Mutating a minibinder against a Rhizobium MazG domain protein

The target, a MazG nucleotide pyrophosphohydrolase domain-containing protein from Rhizobium: MDMEVPKLRELGEPERQAVLERLAVTLKRTAQWAADEGDEALEMVMASVGRALLSVANDISSSEDILLAEDVAIRALSLMTSFHCRHPHYPLGPALH

The starting binder, 63 residues long: EETLKPLELLFAASPPESEEEFKRIAKKLFGIEDEKELDELYEKYKKKAKSEEYKKLAKEIFN

A model of the two together, with the target as the first chain:
């Protein structure tokens, strides 16, 4: 499963916001698939993190916030990777770069 | 309560590097700014992270 986080610190703010918004959308879509499979824990965490990322995507500008967002993105990707490993017939979402 | 559960599961693969990292994520992503509430959340997370229920759930997610 080939999902990557772009290095957010290397992006300008509009590109960083777009990457975070796309990650949020991908999390929400994957959460719906987890709900369809009855995987309540994955559904809840991916939906909650996706909602939170969408709400703050335009407010990630300090170097501390960027590092935080990169860490959250990596953790979010491992949750989605776990889902796709357990349910391999679902399509991998669009690339995050 | 529900905010704690997403935070619990976000760290299931690996714990936060520090109390400060946990609190920064809770503040930035979930808007929790009261320091007493943040202290309580971290203490609840630490207790939950040692429980057998949490360890079993983390294995189920990342197994």
């Amino acid at each position: 499963m080939d999902m990557e986080v772009p290095k957010l610190r290397e992006l300008g703010e509009p590109e960083r916001q777009a990457v975070l918004e796309r990650l949020a959308v991908t999390l929400k879509r994957t959460a719906q698939w987890a709900a369809d499979e009855g995987d309540e824990a994955l559904e809840m965490v991916m939906a909650s993190v996706g909602r939170a990322l969408l709400s703050v995507a335009n407010d990630i500008s300090s170097s501390e916030d960027i590092l935080l967002a990169e860490d959250v993105a990596i953790r979010a990707l491992s949750l989605m990777t776990s889902f796709h490993c357990r349910h391999p017939h679902y399509p991998l979402g669009p690339a995050l770069h | 309560e529900e905010t704690l559960k997403p935070l619990e599961l976000l760290f299931a693969a690996s714990p936060p590097e520090s109390e400060e990292e946990f609190k920064r994520i809770a503040k930035k992503l979930f808007g929790i700014e009261d320091e007493k509430e943040l202290d309580e959340l971290y203490e609840k997370y630490k207790k939950k992270a040692k429980s057998e229920e949490y360890k079993k759930l983390a294995k189920e997610i990342f197994n």

The target site is mostly helical. It offers nonpolar side chains such as Met44, Val45, Leu68, Val72 and Leu79, acidic ones such as Asp59, Asp65 and Asp71, and the basic Arg75 and Arg86. The binder meets it with helices 1, 2 and 4 and a loop.

All structures and binding effects here are computed, and none has been measured. Every mutation is in the binder, and each mutant is made from and compared with the template, the best design so far.

What do K5R and L10I do together in helix 1? Result: predicted affinity decreases sharply. In the template, Lys5 lies against the target's Met44 and Leu10 against its Arg75. The mutant cannot be placed reliably on the target, so its contacts offer no explanation.

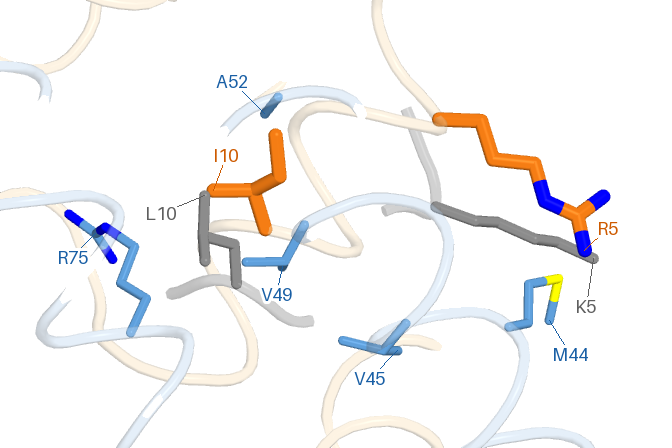
L10I and K5R near target Met44, Val45 and Arg75, with old side chains gray, new ones orange and target residues blue. Dashes in these pictures mark polar contacts in a single prediction; the discussion ignores those that don't recur across predictions.

How does L10R fare with K28F? Result: a large decrease in predicted affinity. No dependable binding arrangement emerges. Phenylalanine cannot form Lys28's salt bridges to the target's Asp59 and Asp65, and Arg10 would bring positive charge near the target's Arg75. Either could be responsible.

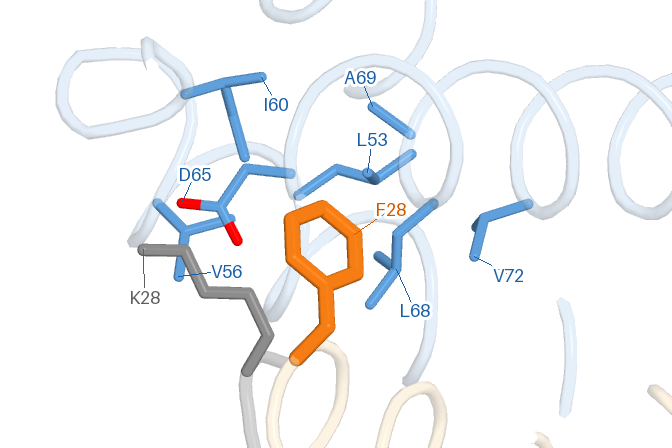
K28F, laid onto the template's pose, near target Ile60, Asp65 and Leu68.

What follows from E60A and F62Y in helix 4? Result: predicted affinity decreases. Ala60 keeps the hydrogen bond to the target's Arg86, which comes from the binder's backbone. Phe62 rests against the target's Ser78, Leu79 and Ser82, whereas Tyr62 only grazes them. The added hydroxyl may fit poorly, though its effect is not isolated.

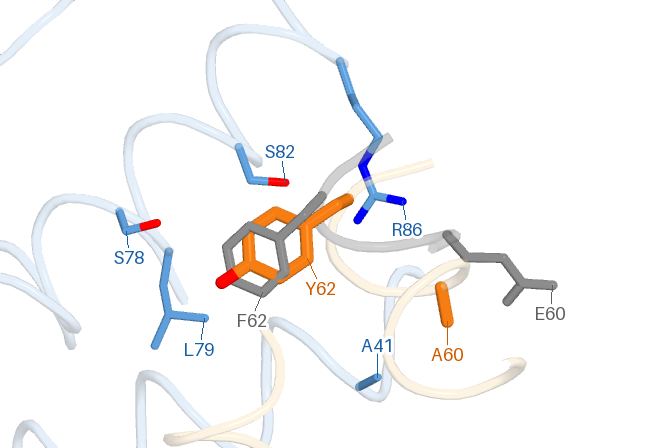
F62Y and E60A near target Ser78, Leu79, Ser82 and Arg86.

What happens with P6Y and L9Y? Result: predicted affinity decreases steeply. Pro6 covers the target's Met44 and Ser48, and Leu9 its Ala41, Met44 and Val45. The mutant has no trustworthy placement, perhaps because two aromatic rings crowd a surface that holds smaller side chains.

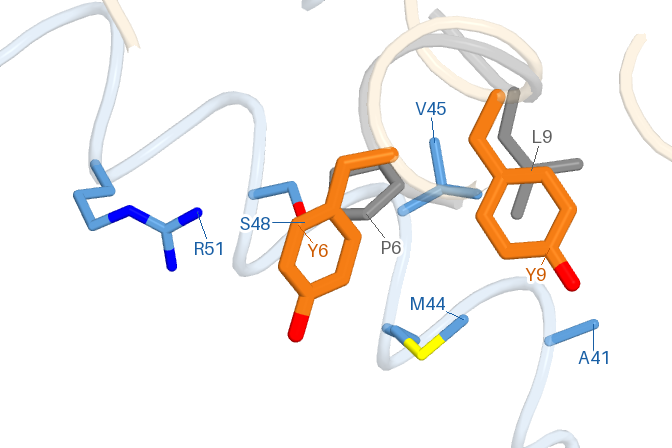
L9Y and P6Y near target Ala41, Met44, Val45 and Ser48.

What is the effect of E21S with K48E? Result: predicted affinity increases, and this mutant becomes the template. Glu21, in helix 2, sits close to the target's Asp71, so neutral serine plausibly relieves a repulsion. Position 48, in helix 3, has no lasting target contact in either form, but may still contribute. The binder's Leu29 gains the target's Leu53, while its Lys28 loses a hydrogen bond to the Asp59 backbone and its packing against Asp65.

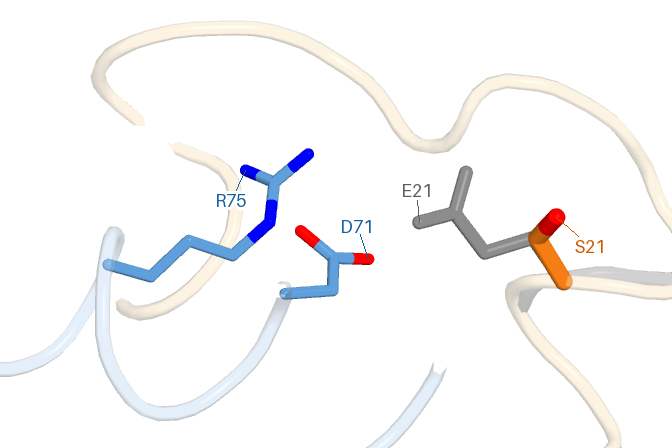
E21S near target Asp71 and Arg75.

How do L10I and E60I compare with the template? Result: predicted affinity decreases greatly. Ile10 keeps the target's Arg75 and adds Val49, and Ile60 retains the backbone bond to Arg86. The binder's Ile61 also gains a bond to Arg86, while its Leu9 loses Ala41. These contacts hardly explain the drop. Both mutants containing L10I fare badly, hinting that branching near the backbone is unsuitable here.

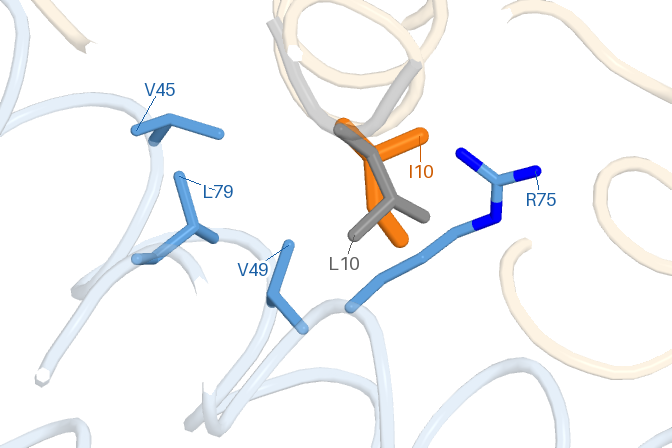
L10I near target Val45, Val49, Arg75 and Leu79.

What comes of combining R24E, E48K and A58K? Result: there is a decrease in predicted affinity. Arg24, in helix 2, forms a salt bridge with the target's Asp65, but Glu24 merely brushes Leu68. Charge reversal beside an acidic loop is a likely cause, although Lys48 and Lys58, neither in steady contact, could also matter. The binder's Leu29 and Phe62 lose the target's Leu53 and Leu79, respectively.

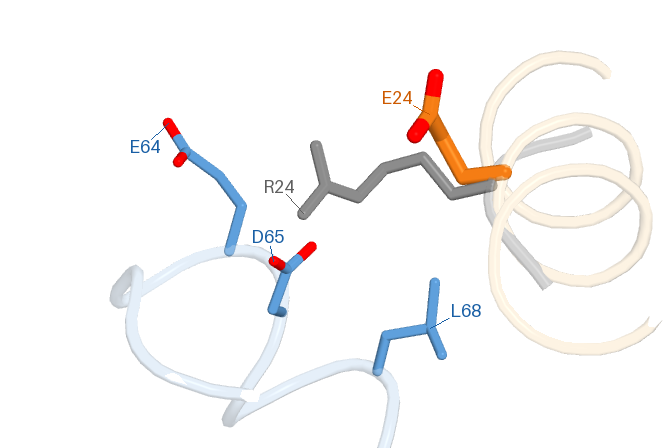
R24E near target Glu64, Asp65 and Leu68.

What does A49I do on its own? Result: predicted affinity increases, and Ile49 joins the template. Neither side chain at this helix 3 position keeps contact with the target, so the interface does not explain the gain. The larger nonpolar group might improve the binder's internal packing.

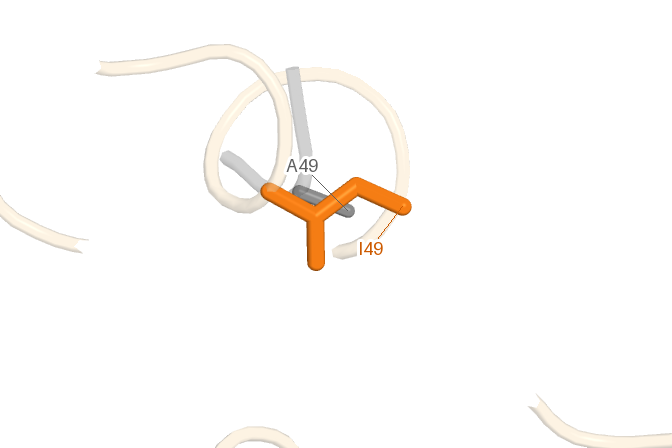
A49I, with no target residue close enough to be drawn.

How does the binder respond to P6N? Result: its predicted affinity decreases. Asn6 hydrogen-bonds to the target's Ser48 but gives up proline's packing against Met44 and Ser48, and the binder's Lys28 loses the target's Ile60. An exposed hydrogen bond competes with water and may not repay the loss of a snug nonpolar contact.

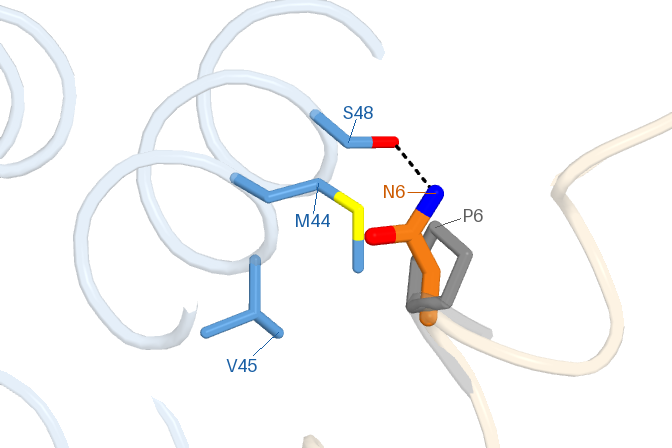
P6N near target Met44, Val45 and Ser48.

What if P6N is paired with R24Q? Result: the decrease in predicted affinity is large. The changes seen with Asn6 recur, and Gln24 scarcely reaches the target's Leu68, against which Arg24 rests. The outcome is worse than for P6N alone, suggesting that arginine's reach or charge matters.

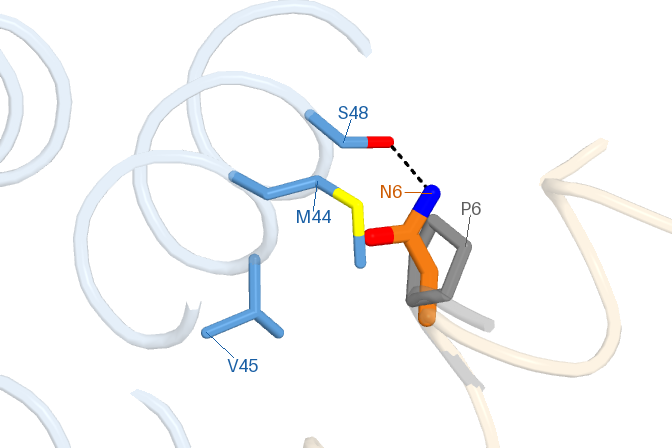
P6N in the mutant carrying R24Q, near target Met44, Val45 and Ser48.

What if P6N is paired with E60K? Result: predicted affinity decreases. Asn6 again trades packing for a bond to the target's Ser48, and Lys60 preserves the backbone bond to Arg86. The outcome resembles that of P6N alone, so it says little against Lys60.

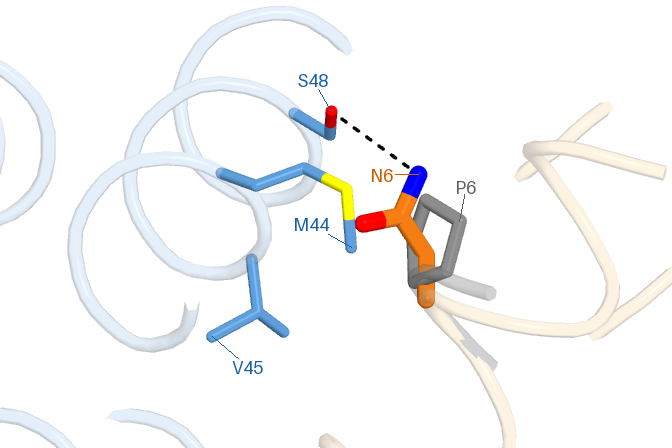
P6N in the mutant carrying E60K, near target Met44, Val45 and Ser48.

How do E43K, A58K and E60K act together? Result: an increase in predicted affinity carries all three into the template. Positions 43 and 58 have no persistent target contact. Lys60 loses the backbone bond to the target's Arg86 and places a like charge near it, and the binder's Ser14 loses its side-chain bond to Arg75. The contacts do not explain the gain. Added positive charge might complement the target's overall acidity, but no single mutation can be credited.

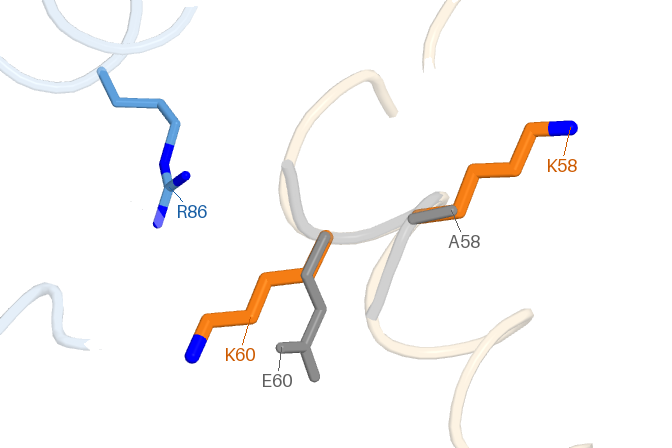
E60K and A58K, with target Arg86.

What does R24F do alone? Result: predicted affinity decreases sharply. Arg24 hydrogen-bonds to the backbone of the target's Glu64, pairs with Asp65 and lies against Leu68. Phe24 touches all three but makes neither polar bond. The binder moves, gaining contacts with the target's Val45, Asp59 and Leu79 while its Lys5 and Pro6 leave Met44. Packing alone seems a poor substitute for arginine.

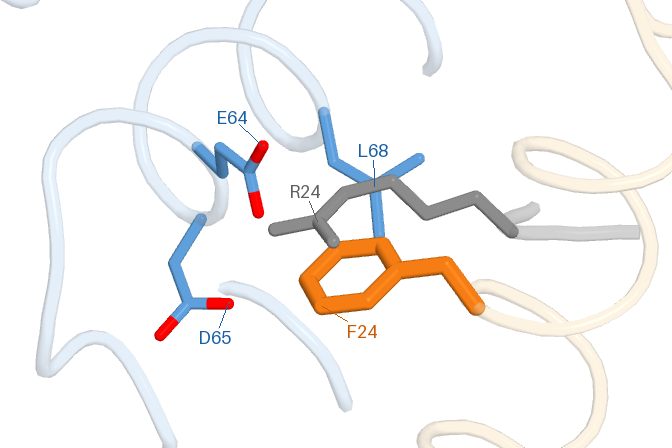
R24F near target Glu64, Asp65 and Leu68.

What is the outcome of P6L with K28Q? Result: a steep decrease in predicted affinity. The mutant's position on the target is uncertain. Neutral glutamine cannot reproduce Lys28's salt bridges to the target's Asp59 and Asp65, and leucine may not match Pro6's fit against Met44 and Ser48. Their effects cannot be separated.

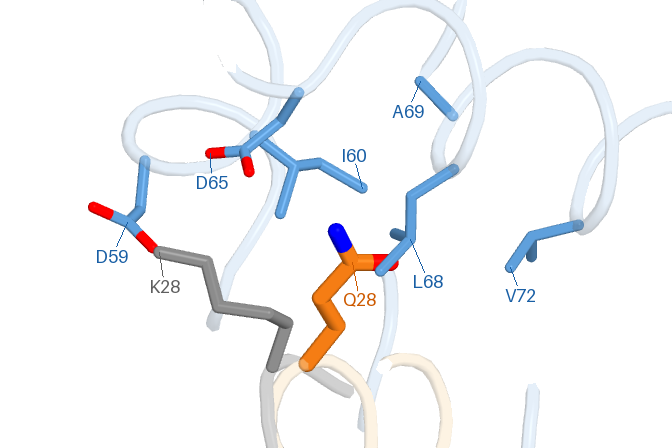
K28Q, laid onto the template's pose, near target Asp59, Asp65 and Leu68.

How do P6L, F11Y and P16D fare? Result: predicted affinity decreases greatly. Leu6 loses proline's target contacts, Tyr11 keeps the target's Arg75 and adds Val45, and Asp16 loses Pro16's faint touch on Arg75. The binder settles differently: its Lys28 gains contacts, but Lys5, Leu9 and Ser14 each lose one. A displaced helix 1 may underlie the drop.

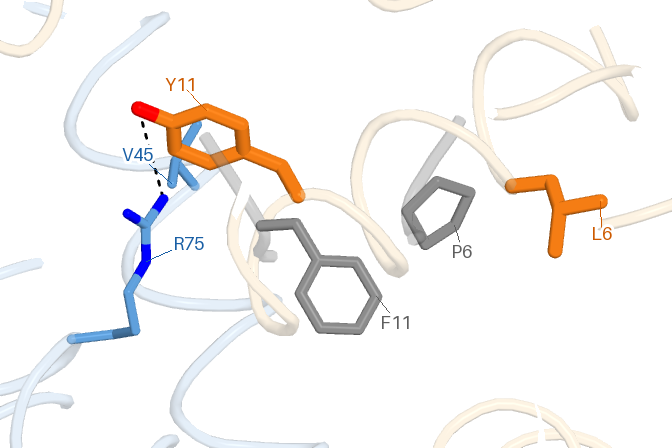
P6L and F11Y near target Val45 and Arg75, with the old binder laid onto the new pose.

What does S14A do in the loop after helix 1? Result: predicted affinity is essentially unchanged, and the template keeps Ser14. Alanine preserves the backbone hydrogen bond to the target's Arg75, so the hydroxyl appears dispensable. The binder's Phe62 loses the target's Leu79 without evident cost.

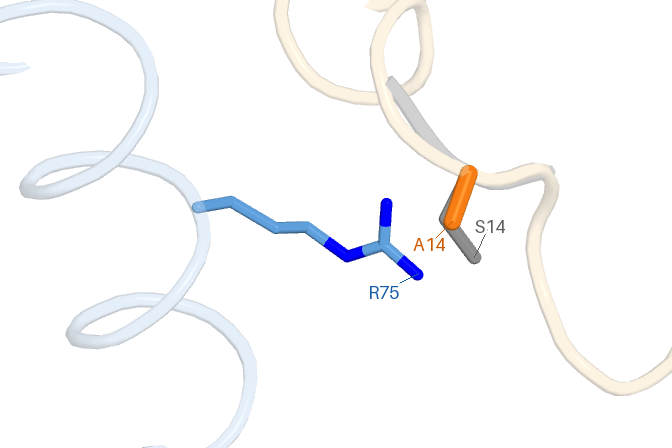
S14A near target Arg75.

What happens with L9N and L29Q? Result: predicted affinity decreases by a wide margin. Leu9 covers the target's Ala41 and Val45, and Leu29 its Ala52, Leu53 and Val72. No reliable complex is found for the mutant. Burying polar amides against these nonpolar patches is probably costly, though either mutation could dominate.

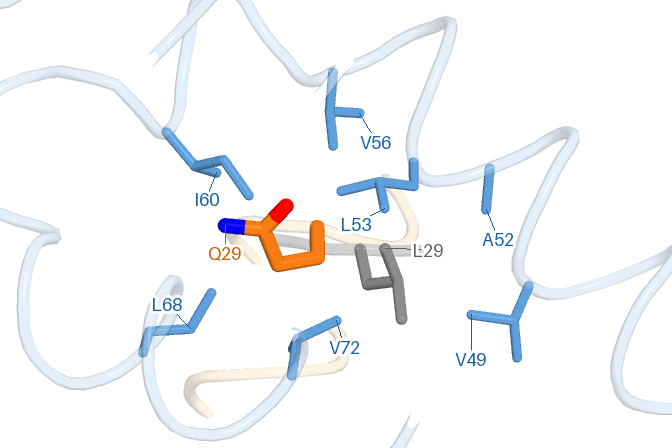
L29Q, laid onto the template's pose, near target Ala52, Leu53 and Val72.

What do S14T and I25L do together? Result: a large decrease in predicted affinity. Thr14 adds packing and a side-chain bond to the target's Arg75. Leu25 keeps Leu68 but exchanges Ile25's contact with Val72 for the charged Asp71 and Arg75. The binder's Leu9 and Leu10 gain contacts, while its Leu29 and Phe30 lose the target's Leu53 and Ala52. Poorer nonpolar packing along helix 2 may outweigh the additions.

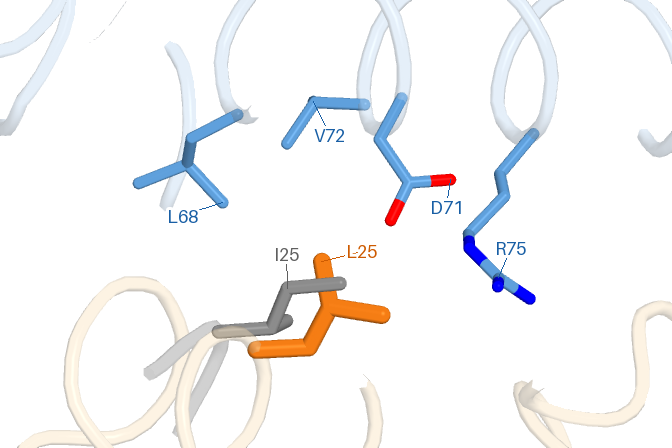
I25L near target Leu68, Asp71, Val72 and Arg75.

What is the effect of K28H alone? Result: predicted affinity decreases sharply. His28 still touches the target's Leu68, but the salt bridges to Asp59 and Asp65 vanish. The binder's Leu29 also loses the target's Val72, and its Phe62 loses Ser78. Histidine is shorter and mostly uncharged, so this position appears to need lysine's reach and charge, consistent with the phenylalanine and glutamine mutants.

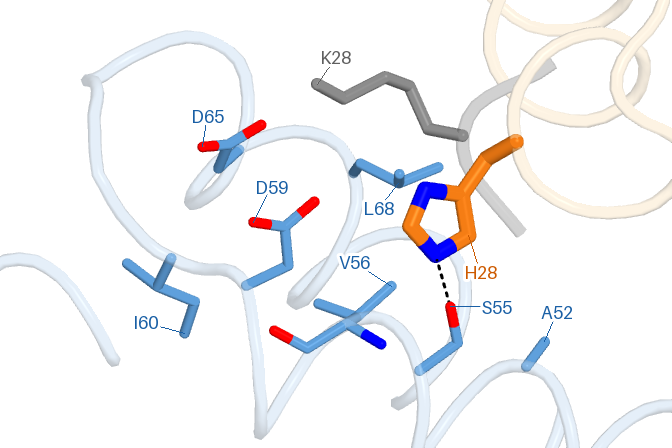
K28H near target Asp59, Asp65 and Leu68.

The best design carries E21S, E43K, K48E, A49I, A58K and E60K. Its predicted affinity is far above the starting binder's, and its interface is modelled with confidence.

Its sequence: EETLKPLELLFAASPPESEESFKRIAKKLFGIEDEKELDELYKKYKKEIKSEEYKKLKKKIFN

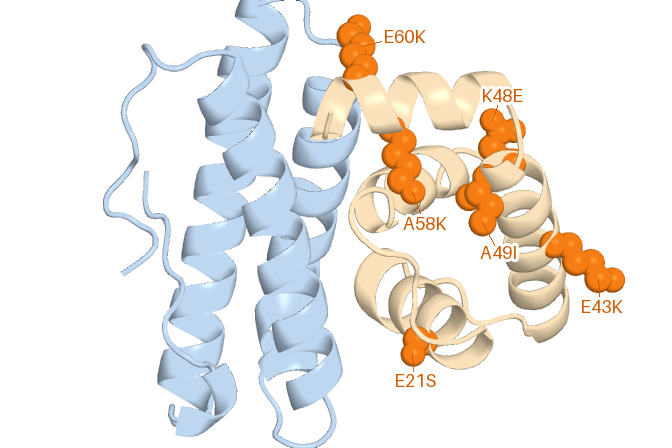
The whole final complex, with the target pale blue, the binder pale orange and side chains that differ from the start as orange spheres.

Against this target, the predictions favor long, positively charged side chains at binder positions 24 and 28, facing the target's Asp59, Glu64 and Asp65. Single mutations at each support this. They also favor compact Pro6 against the target's Met44 and Ser48.

Evidence from combined mutations is less certain. It favors nonpolar Leu9 against the target's Ala41 and Val45, Leu10 beside Arg75, Ile25 and Leu29 over the patch around Val72, and Phe62 near Leu79. It also points to a neutral residue at binder position 21, near the target's Asp71. Binder position 14 holds Arg75 through its backbone and accepts serine or alanine. Positions away from the interface, such as 49, can help too.

The predictions argue against removing the positive charges at 24 and 28, putting bulky or polar groups at 6 and 9, making 29 polar, and assuming that leucine and isoleucine are interchangeable. An added hydrogen bond or contact does not by itself raise predicted affinity.